A binder for this site on a C1q domain-containing protein from Vibrio had to reconcile two kinds of chemistry. Aromatic and aliphatic side chains, which favor burial, lay among charged and hydroxyl groups, which are costly to remove from water unless given a new partner.

The target sequence was: MLTSFQSFAAPGWSGKSKISSIYALNETQALVKLASFRNPHNCEVNSSGDIILNPLTNKTWFTILLSAHMAGKEVDIWVNASCDKTHWVGPTFATIGHVRIF

The starting antibody Fv was: VH: EVQLVESGGGLVQPGGSLRLSCAASGFTLEDYFIHWVRQAPGKGLEWVAVIKAFFEWRAYADSVKGRFTISADTSKNTAYLQMNSLRAEDTAVYYCARPEEPFSAYLAYWGQGTLVTVSS VL: DIQMTQSPSSLSASVGDRVTITCRASQDIYKGLAWYQQKPGKAPKLLIYSASTLQSGVPSRFSGSGSGTDFTLTISSLQPEDFATYYCQQRYEKPLTFGQGTKVEIK

Computed backbone of the complex, before any changes:
């Protein structure tokens, strides 16, 4: 009997989705929650659709995401193979490589 | 005011199951990491599990992985600890606790605890 | 896992004494340490967080110090209500771990 449960651990597109929330913890950490999210990555936060970025160093990505959220537009996010966290003991989140707004 | 009230403790035989509840009031449970910490009679404190419902994220101590499941019902503002395959060493007072801030791990608020006794 | 070792495991002291409890982490935890007080039959009470910051409502006779691996809780003048068990806790990584406790008793 061949039963395969595969988790996609490689970088890839999240799938088109509206943003359900943006949570800025501070100037260097923000969480973006996609309403619908397909994450092939092994970061600890997965099914809730939360992805992390640094709005200070990634101003272009943050501007596109904030604009899409305010306008109710869909985005598609290239999810990197890397994980990051909000603080030392907290869960890890997938990071952003590319952003498209529709 | 912030309150946490545990319930569901009792006497159970080895191999049995119990579900503990942690009813929260004075705050939105989904916004905080909610911890279970236990204390065996006459012993120290042992961290058991944590949930952050906003992220659909859970973590467990190795001693309970595969046997315990932490969950939350955000509509009831309540967290749960489902304890299966209970062993004598699981006998303890079980506390739920919350940090002072959403992204802290310093446990500022504690319930009064519920006693779980596992004995034949 | 990060091991937290408290010293002493118990001590006897008189009202008015200065009491010092130490806690050592098995690796660098920076200032990621809390101190709790627990009386029999009660839940733990947070006293100090981030190694040295006093929790709101905690008397100023309590103080914490240290960073890295070595930490100290000091009670400058012991009061009758301070006879309890004290725990340190690290929050640098999962699992959260506590010291084994220090019982402070009346001499």
């Amino acid at each position: 009997m061949l039963t395969s449960f595969q988790s996609f651990a490689a970088p890839g597109w999240s799938g088109k989705s509206k943003i359900s929330s943006i949570y800025a913890l501070n100037e260097t950490q923000a969480l973006v929650k996609l309403a619908s999210f397909r994450n092939p990555h092994n970061c600890e936060v997965n099914s809730s659709g939360d992805i992390i970025l640094n709005p200070l160093t990634n101003k272009t990505w943050f501007t596109i995401l904030l604009s899409a959220h305010m306008a109710g537009k869909e985005v598609d996010i290239w999810v990197n193979a890397s994980c990051d966290k909000t603080h030392w003991v907290g869960p890890t989140f997938a990071t952003i490589g590319h952003v498209r707004i529709f | 005011e912030v309150q946490l009230v545990e319930s569901g403790g009792g006497l159970v035989q080895p191999g049995g199951s119990l579900r503990l509840s942690c009813a929260a009031s004075g705050f939105t449970l989904e916004d905080y990491f909610i911890h279970w910490v236990r204390q065996a009679p006459g012993k120290g404190l042992e961290w058991v599990a944590v949930i952050k419902a906003f992220f659909e994220w859970r973590a467990y101590a190795d001693s309970v992985k595969g046997r315990f499941t932490i969950s939350a019902d955000t509509s009831k503002n309540t967290a749960y600890l489902q304890m299966n395959s209970l062993r004598a060493e699981d006998t303890a007072v079980y506390y739920c606790a919350r940090p002072e801030e959403p992204f802290s791990a310093y446990l500022a608020y504690w319930g009064q605890g519920t006693l779980v006794t596992v004995s034949s | 896992d990060i091991q937290m070792t408290q010293s002493p495991s118990s001590l006897s002291a008189s009202v008015g004494d200065r009491v010092t409890i130490t806690c050592r982490a098995s690796q660098d935890i920076y200032k990621g340490l809390a101190w709790y007080q627990q009386k029999p039959g009660k839940a733990p009470k947070l006293l100090i967080y981030s190694a040295s910051t006093l929790q709101s409502g905690v008397p100023s006779r309590f103080s914490g110090s240290g960073s890295g691996t070595d930490f100290t809780l000091t009670i400058s003048s012991l009061q009758p209500e301070d006879f309890a068990t004290y725990y340190c806790q690290q929050r640098y990584e999962k699992p959260l771990t506590f010291g084994q406790g220090t019982k402070v008793e009346i001499k």

Binder residues are marked HC (heavy chain) or LC (light chain), and unmarked residues belong to the target. Numbering runs sequentially along each chain and follows no antibody scheme. All structures and changes in binding described here were computed, and none was measured.

The first variant combined HC Phe33 to Leu, HC Phe103 to Leu and LC Glu93 to Asp, and predicted binding fell relative to the starting design. HC Phe33 had rested against His87 and Pro91, whereas leucine only grazed His87. HC Leu103 kept Leu25 and His87, adding a backbone hydrogen bond to the latter, but gave up Tyr23, Leu31 and Thr86. LC Asp93 made no lasting contact. Lost packing probably outweighed the gains, and the start remained the working design.

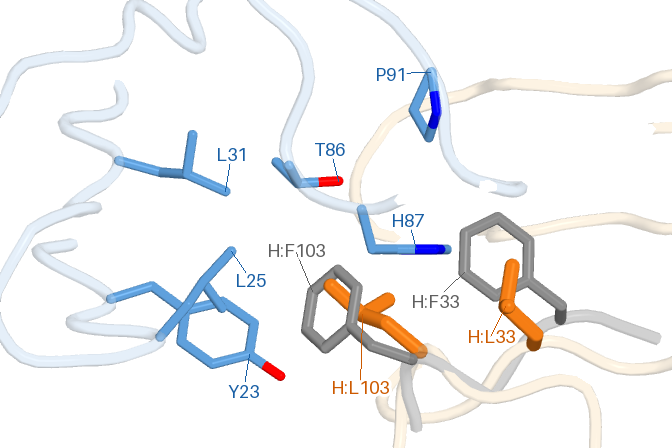
HC Phe103 to Leu and HC Phe33 to Leu are shown near Tyr23, Leu25, His87 and Pro91, with old side chains gray, new ones orange and target residues blue. The close-ups each come from a single predicted structure, whose polar contacts are dashed; the discussion ignores those that don't recur across predictions.

HC Phe55 to Tyr, HC Phe103 to Leu and LC Leu96 to Tyr made the modelled binder less sticky. HC Phe55 had nestled among Leu31, Val45, Asp50 and Phe93, a largely hydrophobic patch, and tyrosine lost Leu31. HC Leu103 also missed Leu31, along with Thr86 and His87, while LC Tyr96 only brushed Gly90. New contacts around Trp88 apparently did not compensate.

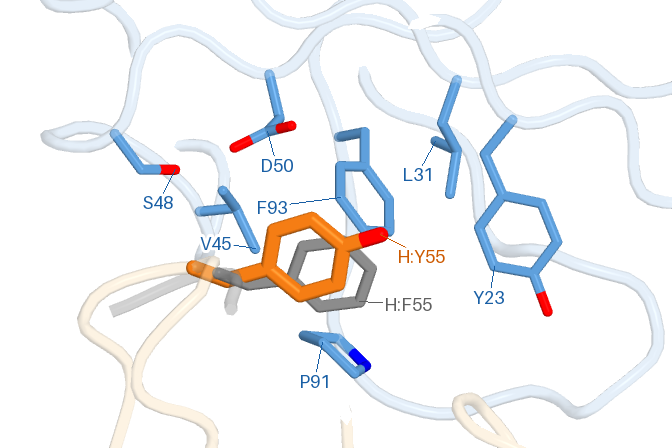
HC Phe55 to Tyr is shown with Leu31, Val45, Asp50 and Phe93.

Together, HC Phe54 to Trp, HC Trp57 to Ile, HC Phe103 to Tyr and LC Glu93 to Lys were a large loss for predicted binding. No reliable bound arrangement emerged, so new contacts could not be read. HC Trp57 had covered Glu44, Val45 and Pro91, and removing its broad ring was one plausible cause.

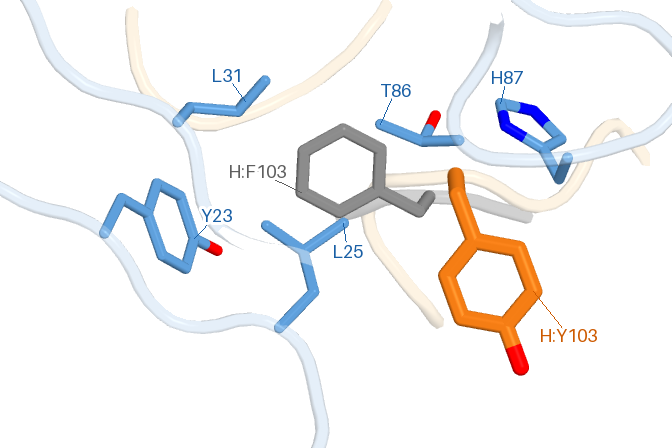
HC Phe103 to Tyr is shown near Tyr23, Leu25 and His87, with the variant laid onto the earlier design's pose.

HC Phe54 to Trp with HC Phe103 to Leu was expected to lower affinity. Tryptophan merely reproduced the packing and backbone hydrogen bond that HC Phe54 had made with Lys33. HC Leu103 retained Tyr23 and Leu25 but released Leu31, Thr86 and His87. Shrinking this side chain seemed costly when nothing replaced the lost contact.

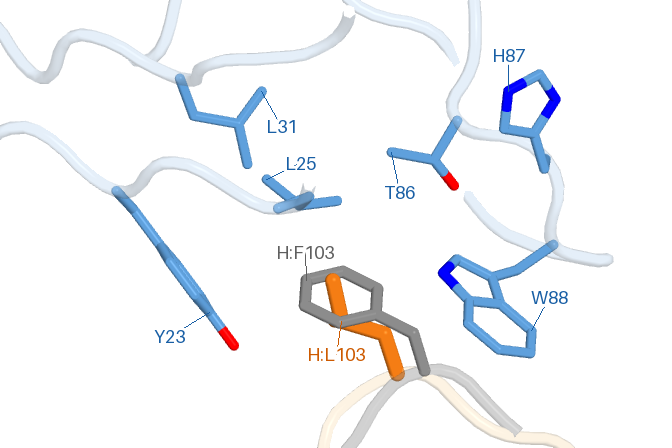
HC Phe103 to Leu is shown with Tyr23, Leu25, Leu31, Thr86 and His87.

For HC Phe33 to Leu, HC Phe54 to Tyr and LC Lys94 to Ile, the prediction was, in a word, worse. HC Tyr54 gained a hydrogen bond to Ser21, but HC Leu33 left His87 and Pro91. LC Ile94 lay against Val89 and, being uncharged, could not preserve the lysine's salt bridge to Glu44. Either loss might have masked a useful new bond.

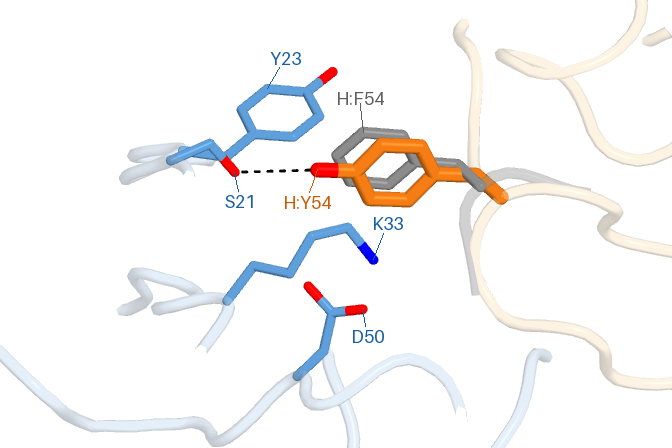
HC Phe54 to Tyr is shown with Ser21, Tyr23, Lys33 and Asp50.

With HC Phe54 to Tyr, LC Tyr30 to Ser, LC Glu93 to Lys and LC Lys94 to Arg in place, the binder outperformed the working design in predicted binding. HC Tyr54 again reached Ser21 while holding Lys33. LC Arg94 kept the Glu44 salt bridge, leaned on Val89 and hydrogen-bonded to the backbone of Val89 and Gly90. Arginine suits such a role because its guanidinium group donates hydrogen bonds in several directions. The other edited positions showed no change in contact, so these two were the likeliest contributors. All four edits entered the working design.

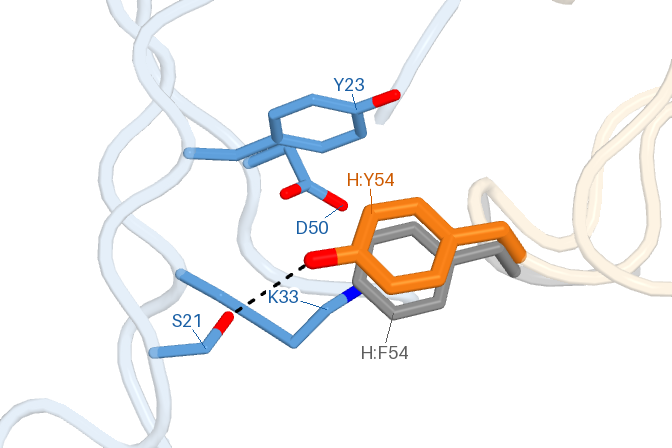
HC Phe54 to Tyr is shown beside Ser21 and Lys33, with Tyr23 and Asp50 also drawn.

The variant carrying HC Phe55 to Tyr, HC Ala105 to Gln, LC Tyr92 to Leu and LC Arg94 to Asn showed a large loss in computed binding. The short, neutral LC Asn94 forfeited the Glu44 salt bridge and the bonds to Val89 and Gly90. HC Tyr55 lost Pro91, which phenylalanine touched in the working design, and LC Leu92 only skimmed Val89. A new hydrogen bond from HC Gln105 to the Val89 backbone was evidently insufficient.

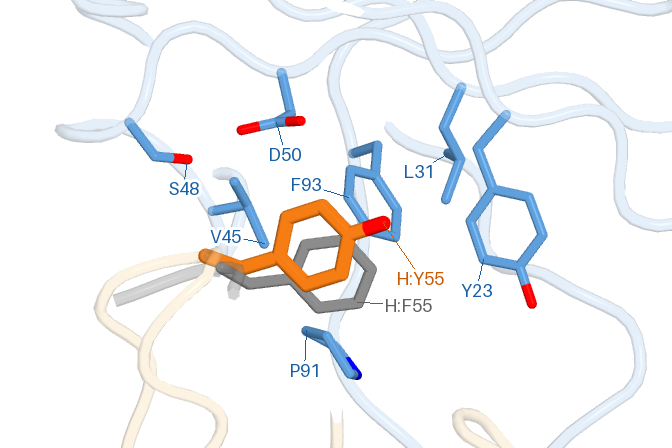
HC Phe55 to Tyr is shown among Leu31, Val45, Pro91 and Phe93.

HC Tyr54 to Asn, HC Phe55 to Tyr and HC Glu56 to Val left the binder less sticky in the prediction. HC Asn54 kept the backbone bond to Lys33 but lost the packing there and the bond to Ser21. HC Tyr55 lost Pro91 and the backbone bond to Ser48, and HC Val56 could not hydrogen-bond to Ser47 as glutamate had. The loop's polar attachments had thinned, which probably explained the decline.

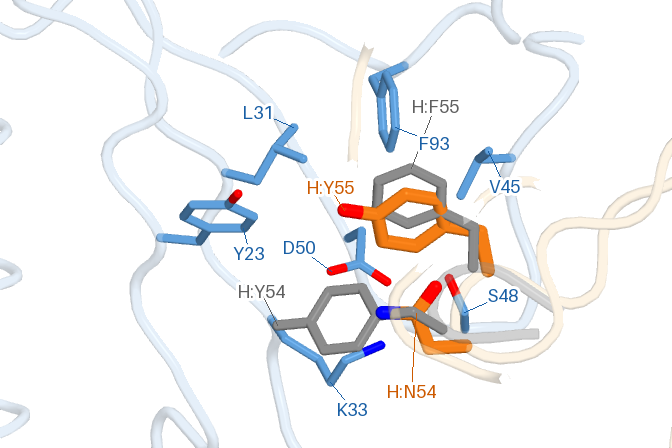
HC Phe55 to Tyr and HC Tyr54 to Asn are shown with Leu31, Lys33, Ser48 and Asp50.

HC Phe55 to Ser with LC Leu96 to Ile was a severe loss for modelled binding. The binder could not be placed on the target with confidence. A small polar serine would be a poor substitute for a ring lying against Leu31, Val45 and Phe93, although disturbing the contact of LC Leu96 with Val89 might also have mattered.

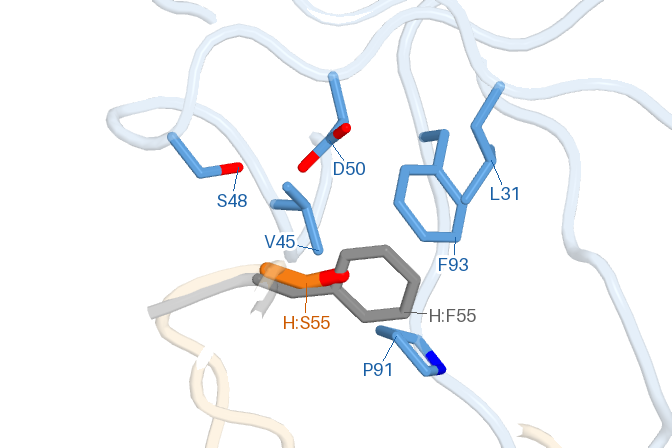
HC Phe55 to Ser is shown with Leu31, Val45, Asp50 and Phe93.

HC Phe103 to Leu, HC Ser104 to Pro and LC Arg91 to Phe were together expected to raise affinity. HC Leu103 kept only His87, but its neighbor now joined the interface: where serine had made no stable contact, HC Pro104 lay against His87, Val89 and Gly90. LC Phe91 packed against Trp88, which arginine had only grazed. This new nonpolar contact plausibly repaid the loss of the ring, and proline may also have stiffened the loop. All three edits were carried forward.

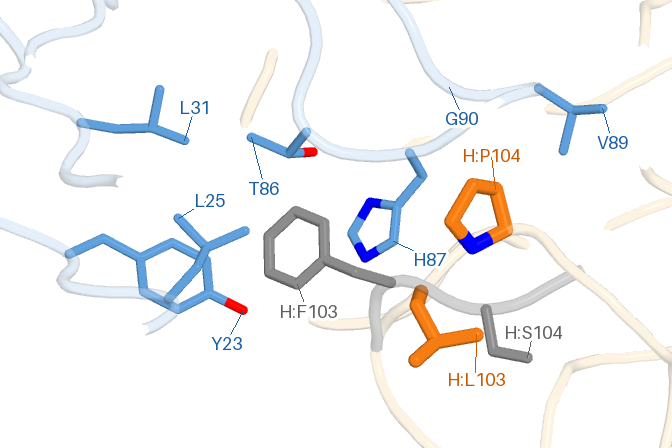
HC Phe103 to Leu and HC Ser104 to Pro are shown with Tyr23, Leu25, His87, Val89 and Gly90.

The predicted verdict on HC Phe55 to Leu, HC Glu56 to Tyr and LC Gly32 to Ser was much worse. HC Leu55 lost Leu31, Pro91 and the backbone bond to Ser48, suggesting that hydrophobicity without the ring's shape was not enough. HC Tyr56 still touched Ser47 and Ser48 but lacked the hydrogen bond to Ser47. LC Ser32, like glycine, scarcely met Trp88.

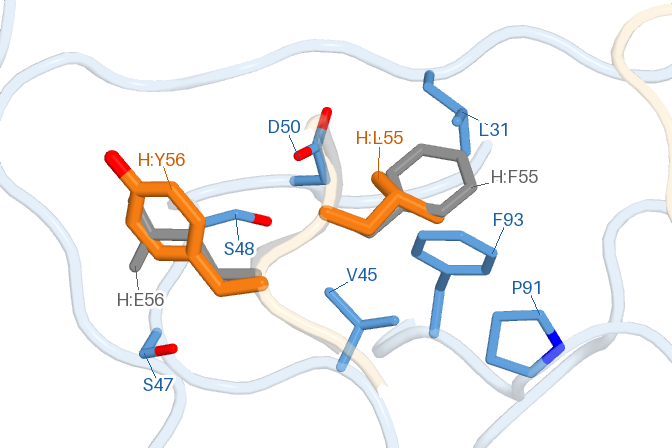
HC Phe55 to Leu and HC Glu56 to Tyr are shown with Leu31, Val45, Ser47 and Ser48.

With HC Phe55 to Ala, HC Leu103 to Glu and HC Pro104 to Ala, the binder was predicted to fall far short of the working design. There was no trustworthy pose to inspect. The alanines presumably stripped packing from both the Leu31 patch and the His87 loop, while glutamate put a charge where leucine had met His87.

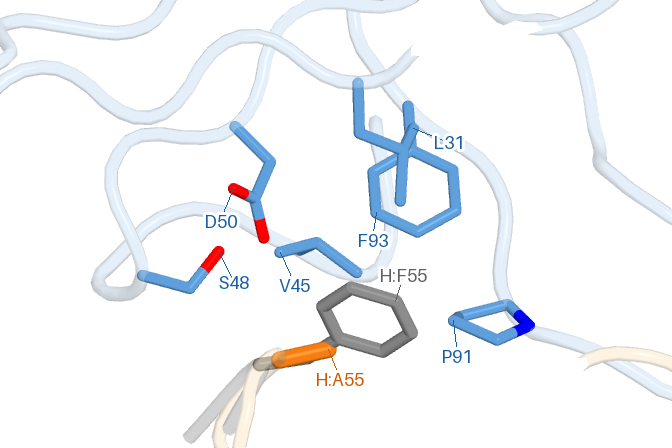
HC Phe55 to Ala is shown with Leu31, Val45, Pro91 and Phe93.

When binding was computed for HC Phe33 to Met, HC Leu103 to Ile, LC Gly32 to Ala and LC Tyr92 to Arg, the result was a loss. HC Met33 only brushed Pro91, where the ring had packed. HC Ile103 added Leu25, and both new LC residues met Trp88. However, the unedited HC Pro104 came away from His87, Val89 and Gly90, so part of the cost may have arisen at a position that had not been changed.

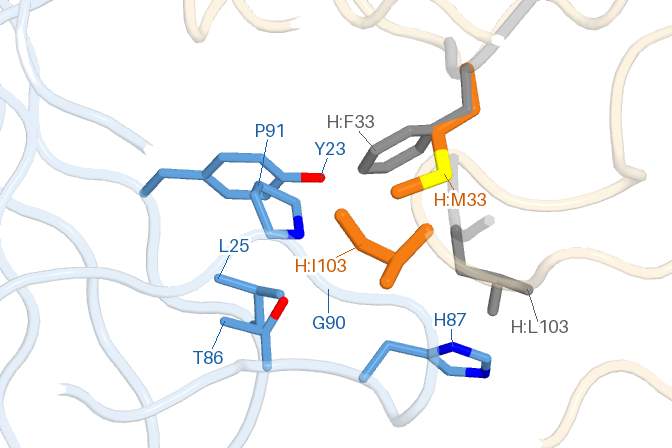
HC Leu103 to Ile and HC Phe33 to Met are shown with Leu25, His87, Gly90 and Pro91.

HC Phe33 to Tyr and HC Ala53 to Glu rendered the modelled binder stickier. The contacts did not explain why. HC Tyr33 rested on Pro91 as phenylalanine had, HC position 53 made no steady contact before or after, and HC Phe55 lost its contact with Pro91. Both edits joined the working design, with the credit unassigned.

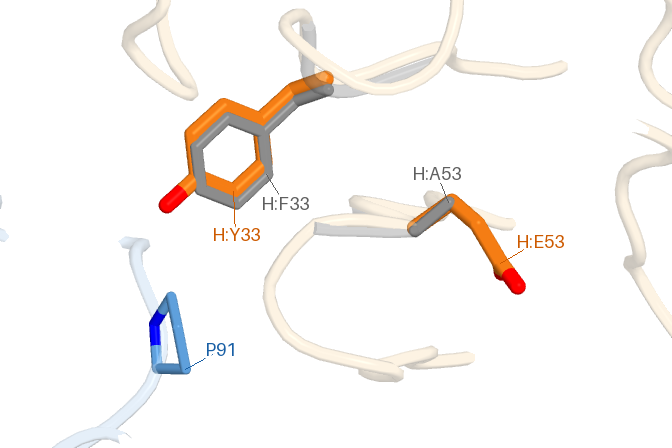
HC Phe33 to Tyr and HC Ala53 to Glu are shown with Pro91.

HC Phe55 to Thr, HC Glu56 to Asp, LC Ser30 to Thr and LC Tyr92 to Phe amounted to a large loss for predicted binding. HC Thr55 no longer reached Leu31 or Asp50. The shorter HC Asp56 kept the hydrogen bond to Ser47 but lost packing against Ser47 and Ser48. LC Phe92 held Trp88, while LC Thr30 loosened the contact that serine had by then formed there. Shortening the adjacent HC side chains was the likeliest cause.

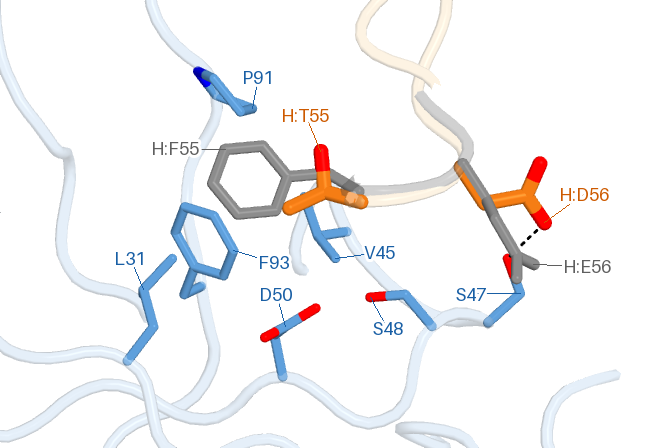
HC Phe55 to Thr and HC Glu56 to Asp are shown with Leu31, Ser47, Ser48 and Asp50.

HC Arg58 to Ala, HC Glu100 to Leu, HC Pro104 to Ile and LC Gly32 to Pro were expected to reduce affinity. The first two positions had no lasting target contact in either form. HC Ile104 abandoned His87, Val89 and Gly90, a loss that LC Pro32 packing against Trp88 apparently did not offset. Because isoleucine is also nonpolar, this suggested that proline's geometry mattered at HC position 104.

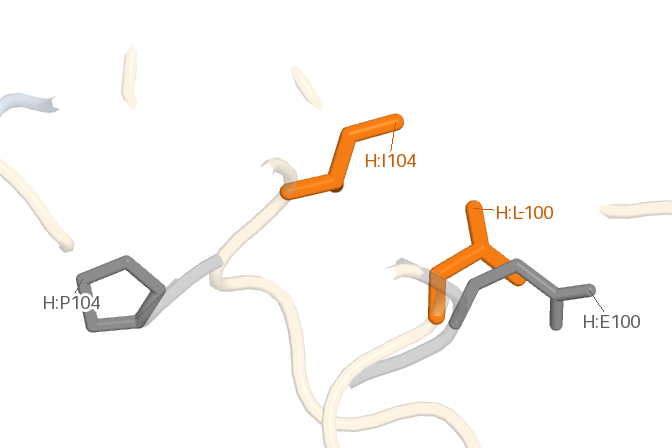
HC Pro104 to Ile and HC Glu100 to Leu are shown with the old binder laid onto the new pose and no target residue near enough to draw.

HC Tyr54 to Asp with HC Phe55 to Asp was, in short, predicted to be far worse. HC Asp54 kept only the backbone bond to Lys33. HC Asp55 formed a salt bridge with Lys33 but lost Leu31, Phe93 and the Ser48 bond, and sat close to the like charge of Asp50. Repulsion, desolvation and lost packing probably overwhelmed the new ion pair.

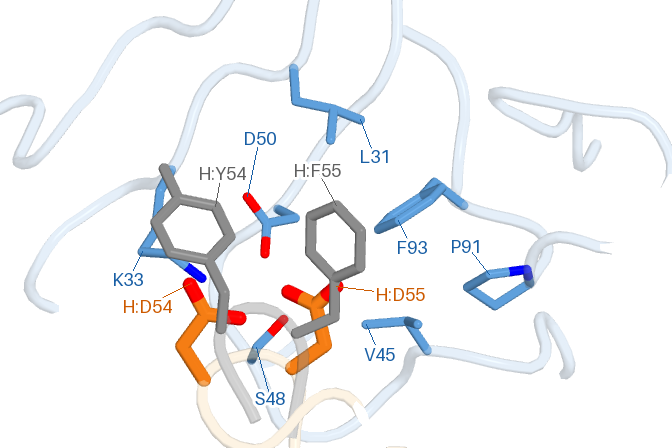
HC Phe55 to Asp and HC Tyr54 to Asp are shown with Leu31, Lys33, Asp50 and Phe93.

With HC Phe55 to Ile, LC Lys31 to Val and LC Gly32 to Trp in place, the binder greatly underperformed the working design in the prediction. HC Ile55 kept Val45, Phe93 and the Ser48 bond but, like threonine, missed Leu31 and Asp50, perhaps because a branched side chain lacked the ring's reach. LC Trp32 gained packing against Trp88, while LC Ser30 and LC Val31 lost their contacts there.

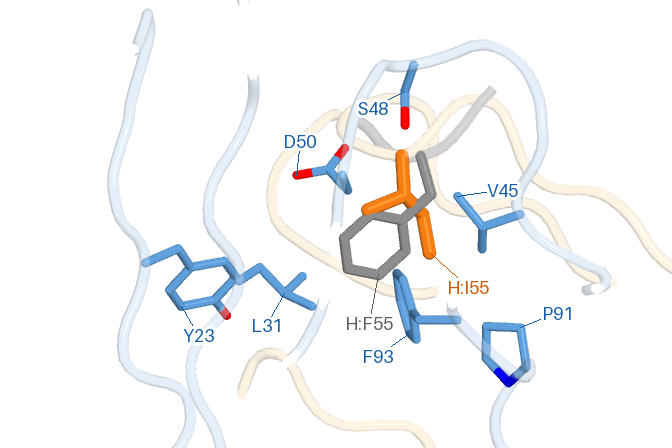
HC Phe55 to Ile is shown with Leu31, Val45, Asp50 and Phe93.

The best design overall was the working design formed when HC Phe33 to Tyr and HC Ala53 to Glu were added. It also carried HC Tyr54, HC Leu103, HC Pro104, LC Ser30, LC Phe91, LC Lys93 and LC Arg94. Its interface was confidently modelled, and its predicted binding was far better than that of the start.

Its sequence was: VH: EVQLVESGGGLVQPGGSLRLSCAASGFTLEDYYIHWVRQAPGKGLEWVAVIKEYFEWRAYADSVKGRFTISADTSKNTAYLQMNSLRAEDTAVYYCARPEEPLPAYLAYWGQGTLVTVSS VL: DIQMTQSPSSLSASVGDRVTITCRASQDISKGLAWYQQKPGKAPKLLIYSASTLQSGVPSRFSGSGSGTDFTLTISSLQPEDFATYYCQQFYKRPLTFGQGTKVEIK

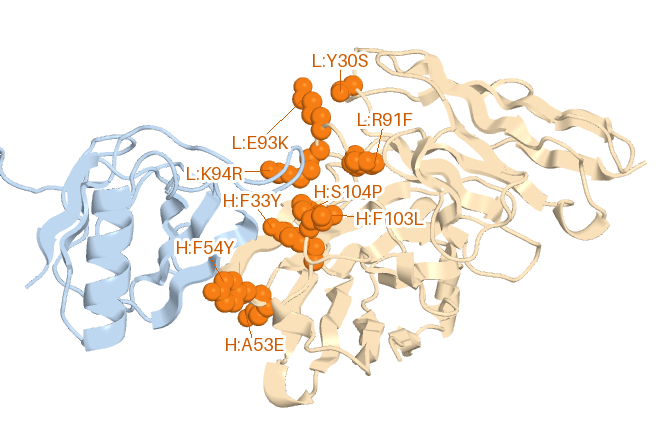
The whole final complex is shown with the target pale blue, the binder pale orange and the side chains that differ from the start as orange spheres.

The predictions favored, above all, phenylalanine at HC position 55, spanning Leu31, Val45, Asp50 and Phe93. Every variant that replaced it fared worse, although each carried other edits too. Around it they favored HC Tyr54, with a ring for Lys33 and a hydroxyl for Ser21, HC Glu56 as a long polar partner for Ser47, and the aromatic HC Trp57 and HC Tyr33 against Pro91.

Along the target loop from His87 to Gly90, the preferred residues were a rigid HC Pro104, an aromatic LC Tyr92 beside Trp88, and LC Arg94, whose long cationic side chain linked Glu44 to the loop's backbone. Leucine at HC position 103 appeared in a gain only in the company of HC Pro104 and LC Phe91. The predictions disfavored small, aliphatic or charged replacements for the rings at HC positions 33, 54 and 55, an acid close to Asp50, and a neutral residue at LC position 94. Extra contact with Trp88 did not rescue variants that gave up these features.